# Reshaping a minibinder against an archaeal archease

The target is an archease domain-containing protein from Archaea: MERYEVLEHTADLLIRGKGSTLEECYGNLAYGMFDQTVDLSSVRPLERRHVEVEGEDAEDALYSFLSELLFIENYEDLILCQFSVSIDGNRIVCDCAGERLDRSRMHIRGEIKAVTFHMMDINAAVPQVTVLFDV

The starting design is a minibinder of 89 residues: MSLIEKVEHIKTDYEYWRLAYETARVLFKLAYKLRKMAARGAPEEEYRAKLAQFRKYAKLLERFRDLKVYERRHGVAERSLEELERVLQ

The site centres on a target helix bearing acidic D60 and E68, small S64 and S67, and aromatic Y63, F71 and Y75, with F117 on a nearby loop. The binder lays its helix 2 along this surface, while its helix 4 approaches the target strands carrying K113 and D134.

Every structure and binding outcome here is computed, and none is measured. Each trial makes one replacement in the incumbent, the best binder so far.

## 1. Y32I

True or false: with Y32I, the binder no longer binds as well as the starting design.

Prediction: True, it binds less well. Binder Y32 rests against target F117, whereas the isoleucine variant cannot be placed reliably, so its contacts are unknown. A branched side chain may substitute poorly for a flat ring. The starting design stays.

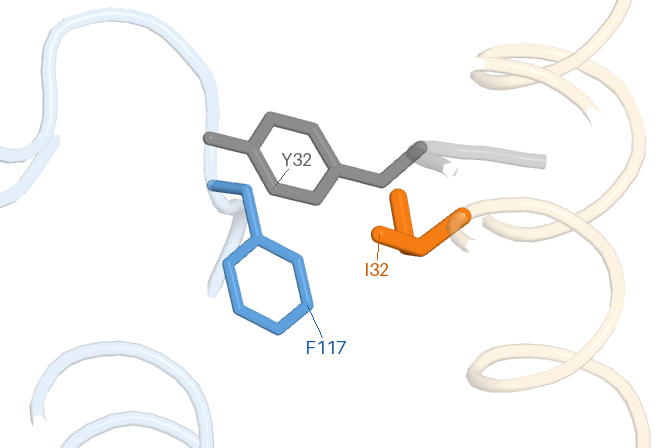
Y32I beside target F117, with the old side chain gray, the new one orange and target residues blue. In every panel, a dashed line is a polar contact in that particular model; the description keeps to bonds found in a majority of the models.

## 2. V76I

Would swapping the incumbent for the V76I variant improve binding?

Prediction: No, it is a lateral change and is not kept. Isoleucine reaches target N74, where valine has no stable contact. However, binder R25 loses its hydrogen bond to the backbone of target S67, and binder E22 approaches the like-charged target E68, perhaps cancelling any benefit.

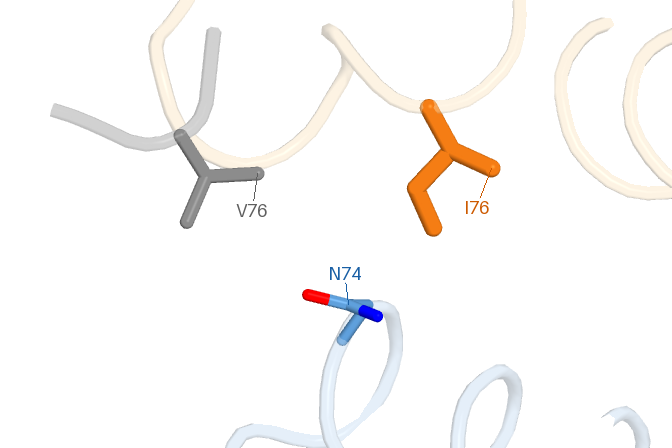
V76I near target N74, with the old binder superimposed on the new pose.

## 3. R25M

Does R25M reduce binding to the target?

Prediction: No, it increases it. Arginine lies against target Y63, S67 and E68, with a salt bridge to E68 and a hydrogen bond to the S67 backbone. Methionine gives up both bonds and settles against target Y63, S64 and S67, while binder K33 gains packing with target E56. A flexible, nonpolar chain plausibly fills this space without the cost of partly burying a charge. R25M is carried forward.

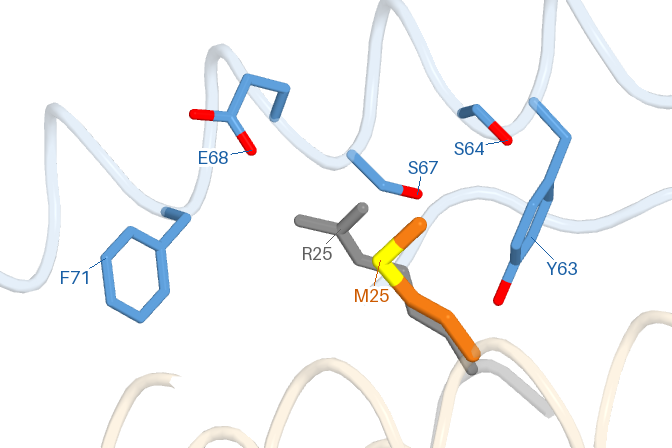
R25M among target Y63, S64, S67, E68 and F71.

## 4. H74S

Would you expect H74S to destabilise the complex?

Prediction: No, stability likely stays the same. Binder H74, on helix 4, touches target N74, while the shorter serine finds no lasting partner. That contact seems dispensable, and the incumbent stands.

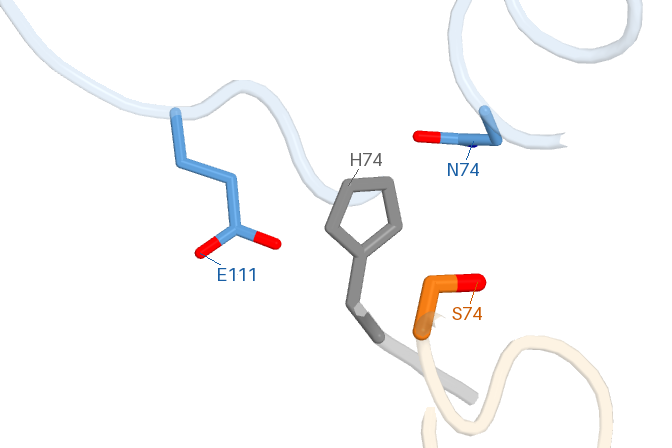
H74S near target N74 and E111.

## 5. K36E

True or false: with K36E, the binder no longer binds as well as the incumbent.

Prediction: True, binding weakens. The lysine on helix 2 forms a salt bridge with target D57. Glutamate makes no consistent contact, and binder K33 loses its packing with target E56. These acidic loop residues probably favor a positive neighbour, and the binder keeps K36.

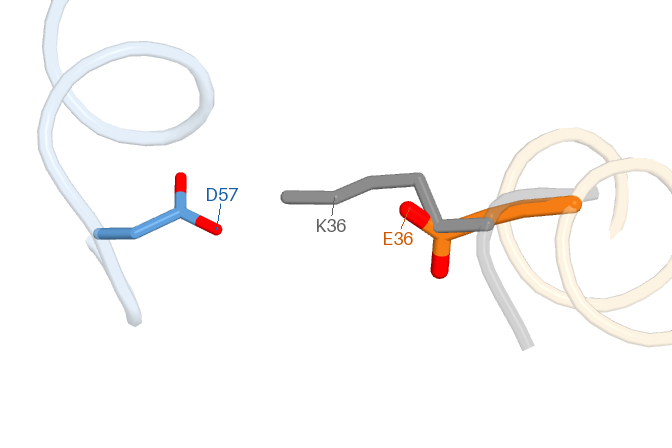
K36E beside target D57.

## 6. Y21H

Would trading the incumbent for the Y21H variant improve binding?

Prediction: Yes, it is an improvement. Both rings sit against target S67 and F71, though only tyrosine hydrogen-bonds to the S67 backbone. The smaller ring may fit more easily, but the contacts alone do not explain the gain. Y21H joins R25M in the incumbent.

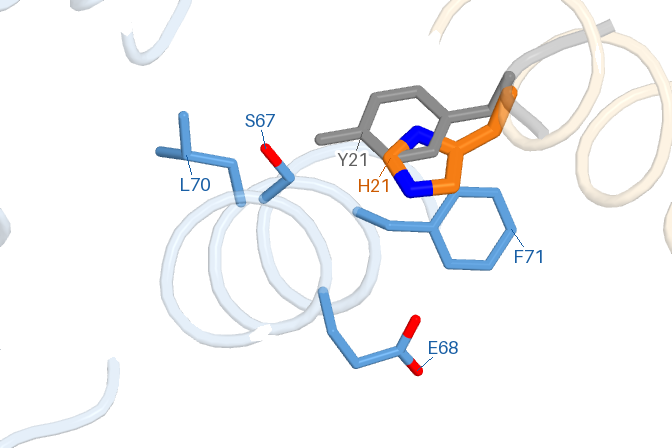
Y21H among target S67, E68, L70 and F71.

## 7. D13E

Does D13E reduce binding?

Prediction: No, binding holds. The aspartate on helix 2 only grazes target Y75, and glutamate has no persistent contact. Lengthening an acid at the rim seems to matter little, and the replacement is not adopted.

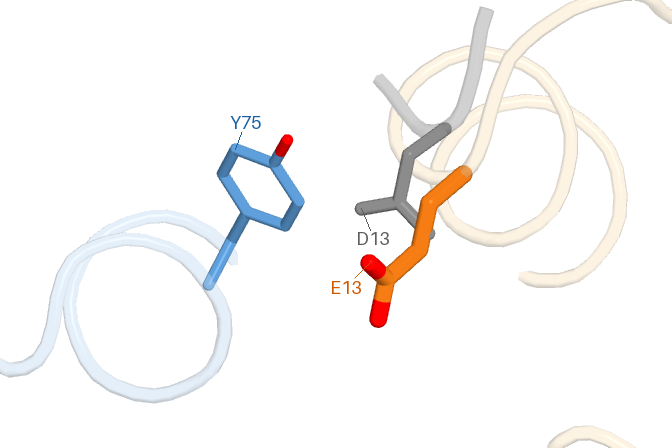
D13E near target Y75.

## 8. Y32H

Would you expect Y32H to destabilise the complex?

Prediction: No, it is likely just as stable. Histidine preserves tyrosine's contact with target F117 and adds a hydrogen bond to target E59. The ring contact may be what counts, since the extra bond brings no clear gain. The binder retains Y32.

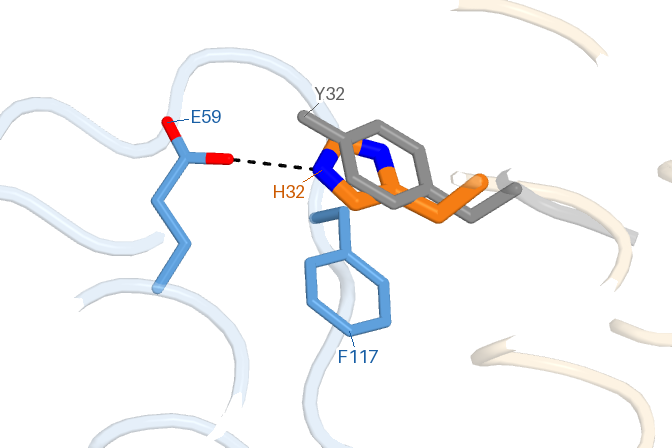
Y32H with target E59 and F117.

## 9. R79H

True or false: with R79H, the binder falls short of the incumbent.

Prediction: False, it binds just as well. In the incumbent, this helix 4 arginine forms a salt bridge with target D134. Histidine leans on target K113 instead, and binder M25 loses touch with target S64. The bridge appears replaceable, and the incumbent is unchanged.

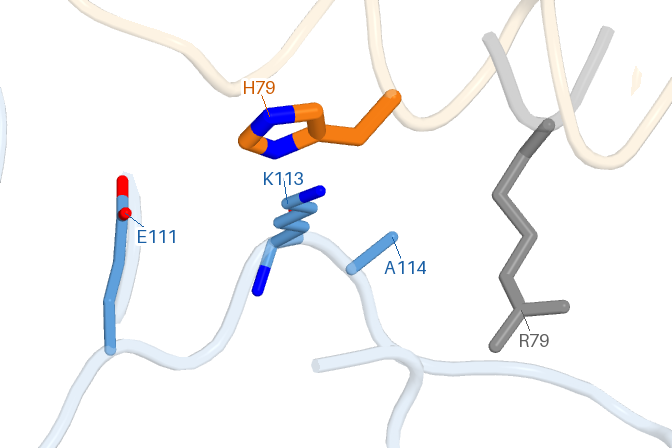
R79H near target E111, K113 and A114, with the old binder superimposed on the new pose.

## 10. F28Y

Would the F28Y variant be an upgrade on the incumbent?

Prediction: No, it is a sideways step. Either ring on helix 2 nestles against target Y63, T116 and F117. Tyrosine adds a hydrogen bond to the F117 backbone, which may only repay the cost of taking its hydroxyl out of water. The binder keeps F28.

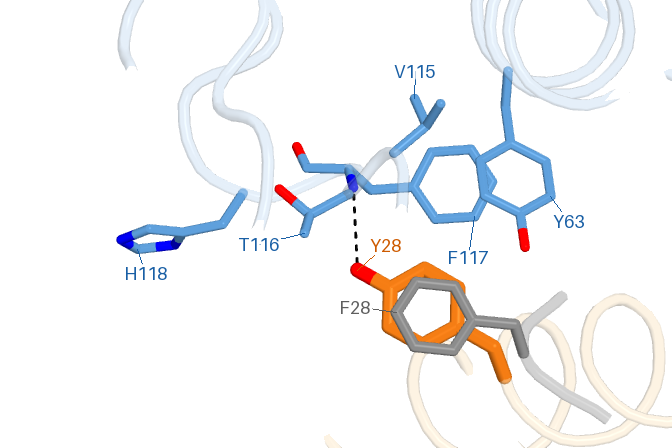
F28Y among target Y63, V115, T116, F117 and H118.

## 11. R73H

Does R73H reduce binding to the target?

Prediction: No, it greatly increases it. The helix 4 arginine has no settled target partner, whereas histidine fits against target A114. The pose shifts: binder W17 and V69 reach target N74, binder F28 meets target A114, and binder M25 leaves target S64. The compact ring may let the whole binder seat better, spreading the benefit beyond its own contact. R73H is carried forward.

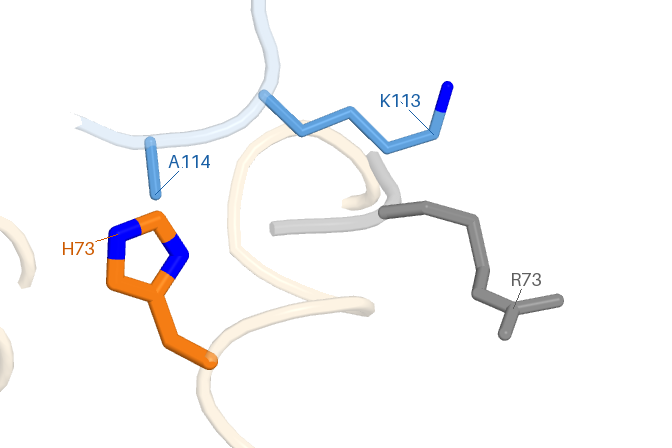
R73H beside target K113 and A114, with the old binder superimposed on the new pose.

## 12. R72A

Would you expect R72A to loosen the complex?

Prediction: No, stability is likely unchanged. Arginine forms a salt bridge with target D134 and a hydrogen bond to the backbone of target V135, but also lies against the positive target K113. Alanine keeps only the K113 contact. Relief from repulsion may offset the lost bonds. The incumbent stands.

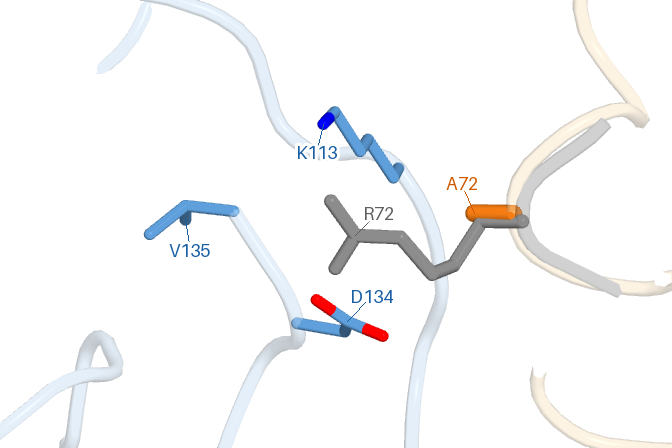
R72A with target K113, D134 and V135.

## 13. M25F

True or false: with M25F, the binder no longer matches the incumbent.

Prediction: True, it binds far less well. Phenylalanine retains methionine's contacts with target Y63 and S67 and adds a backbone hydrogen bond to Y63. Yet binder K29 loses its hydrogen bond to target S64, and binder H73 parts from target A114. The rigid, bulky ring may disturb the seating of both helices. The binder keeps M25.

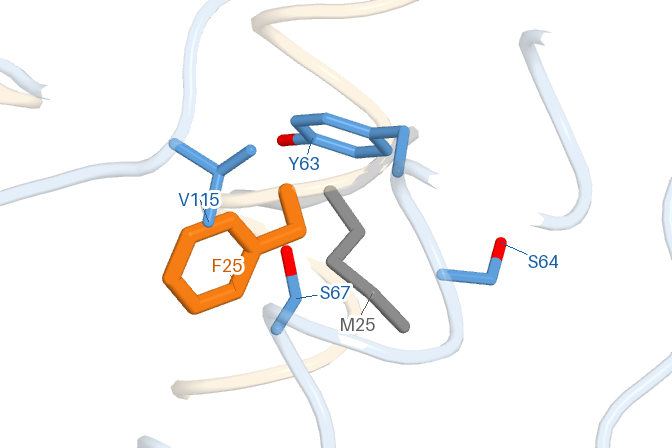
M25F among target Y63, S64, S67 and V115.

## 14. W17H

Would swapping the incumbent for the W17H variant improve binding?

Prediction: No, it is an even trade and is not kept. Histidine preserves tryptophan's contacts with target F71 and Y75, but neither it nor binder V69 reaches target N74. Binder D13 gains a hydrogen bond to target Y75, and binder R72 exchanges packing with target D134 for a salt bridge to target E111, easing its charge conflict with target K113. These changes may balance.

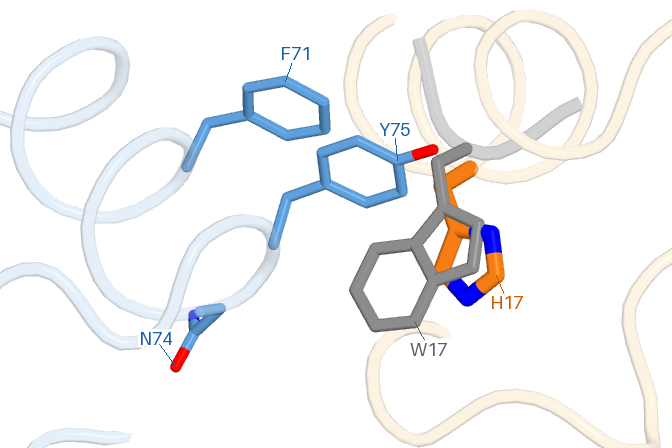
W17H beside target F71, N74 and Y75.

## 15. Y32F

Does Y32F weaken binding?

Prediction: No, binding holds. Like tyrosine, phenylalanine rests on target F117, and it also touches target E59. The hydroxyl appears unnecessary, though the incumbent retains it.

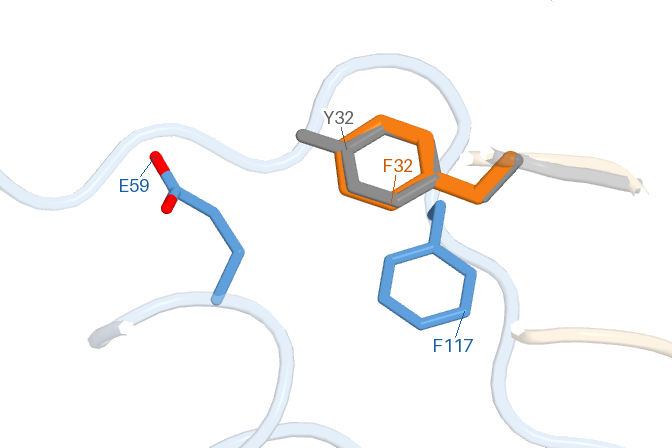
Y32F with target E59 and F117.

## 16. W17T

Would you expect W17T to destabilise the complex?

Prediction: Yes, it is likely destabilised. Threonine still meets target F71 and Y75 but loses target N74. Histidine loses N74 without penalty, so the likelier cause is that a short, branched chain covers the target's aromatics less well than a ring. The binder keeps W17.

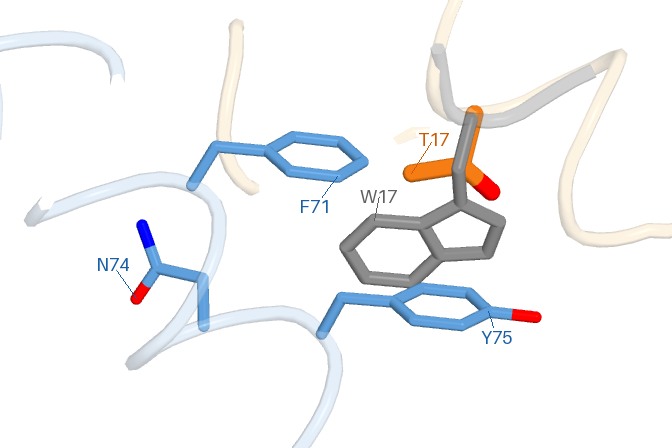
W17T beside target F71, N74 and Y75.

## 17. Y32H

True or false: with R73H now in place, the Y32H variant binds less well than the incumbent.

Prediction: False, it binds just as well. As in trial 8, histidine maintains the contact with target F117 and adds a hydrogen bond to target E59, suggesting that the tolerance survives the shift in pose. The incumbent stays.

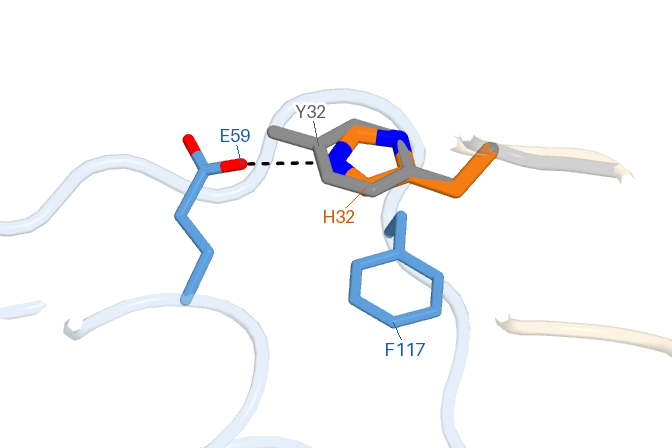
Y32H next to target E59 and F117.

## The best design

The best design carries Y21H+R25M+R73H. It is predicted to bind far better than the start, with a confidently modelled interface.

Its sequence is: MSLIEKVEHIKTDYEYWRLAHETAMVLFKLAYKLRKMAARGAPEEEYRAKLAQFRKYAKLLERFRDLKVYERHHGVAERSLEELERVLQ

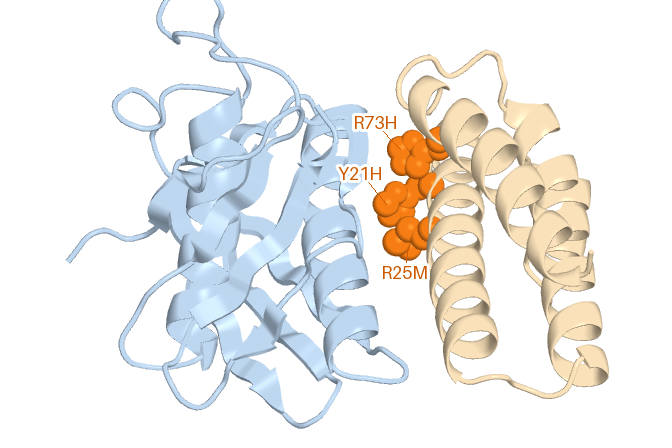
The final complex, with the target pale blue, the binder pale orange and the side chains that differ from the start as orange spheres.

## What does this target want from a binder?

The predictions favor a binder whose helix 2 presents rings and a flexible nonpolar chain. Binder Y14, W17 and H21 gather around target F71, while binder M25 and F28 meet target Y63 and binder Y32 covers target F117. Histidine serves as well as tryptophan at binder position 17 and better than tyrosine at 21. Phenylalanine or tyrosine suits 28, and either of these or histidine suits 32. On helix 4, histidine at 73, against target A114, brings the largest predicted gain.

Positive side chains complement the target's acids in the models, with binder R18, K29, K33 and K36 pairing with target E68, D60, E56 and D57 respectively. Of these binder residues, only K36 is tested directly.

The predictions disfavor glutamate at binder position 36, arginine and especially phenylalanine at 25, and the branched threonine at 17 or isoleucine at 32, though that last variant's pose is uncertain. The replacements tried at 13, 72, 74, 76 and 79 change little, as do added hydrogen bonds at 28 and 32. Against this surface, side-chain fit appears to matter more than an extra polar bond.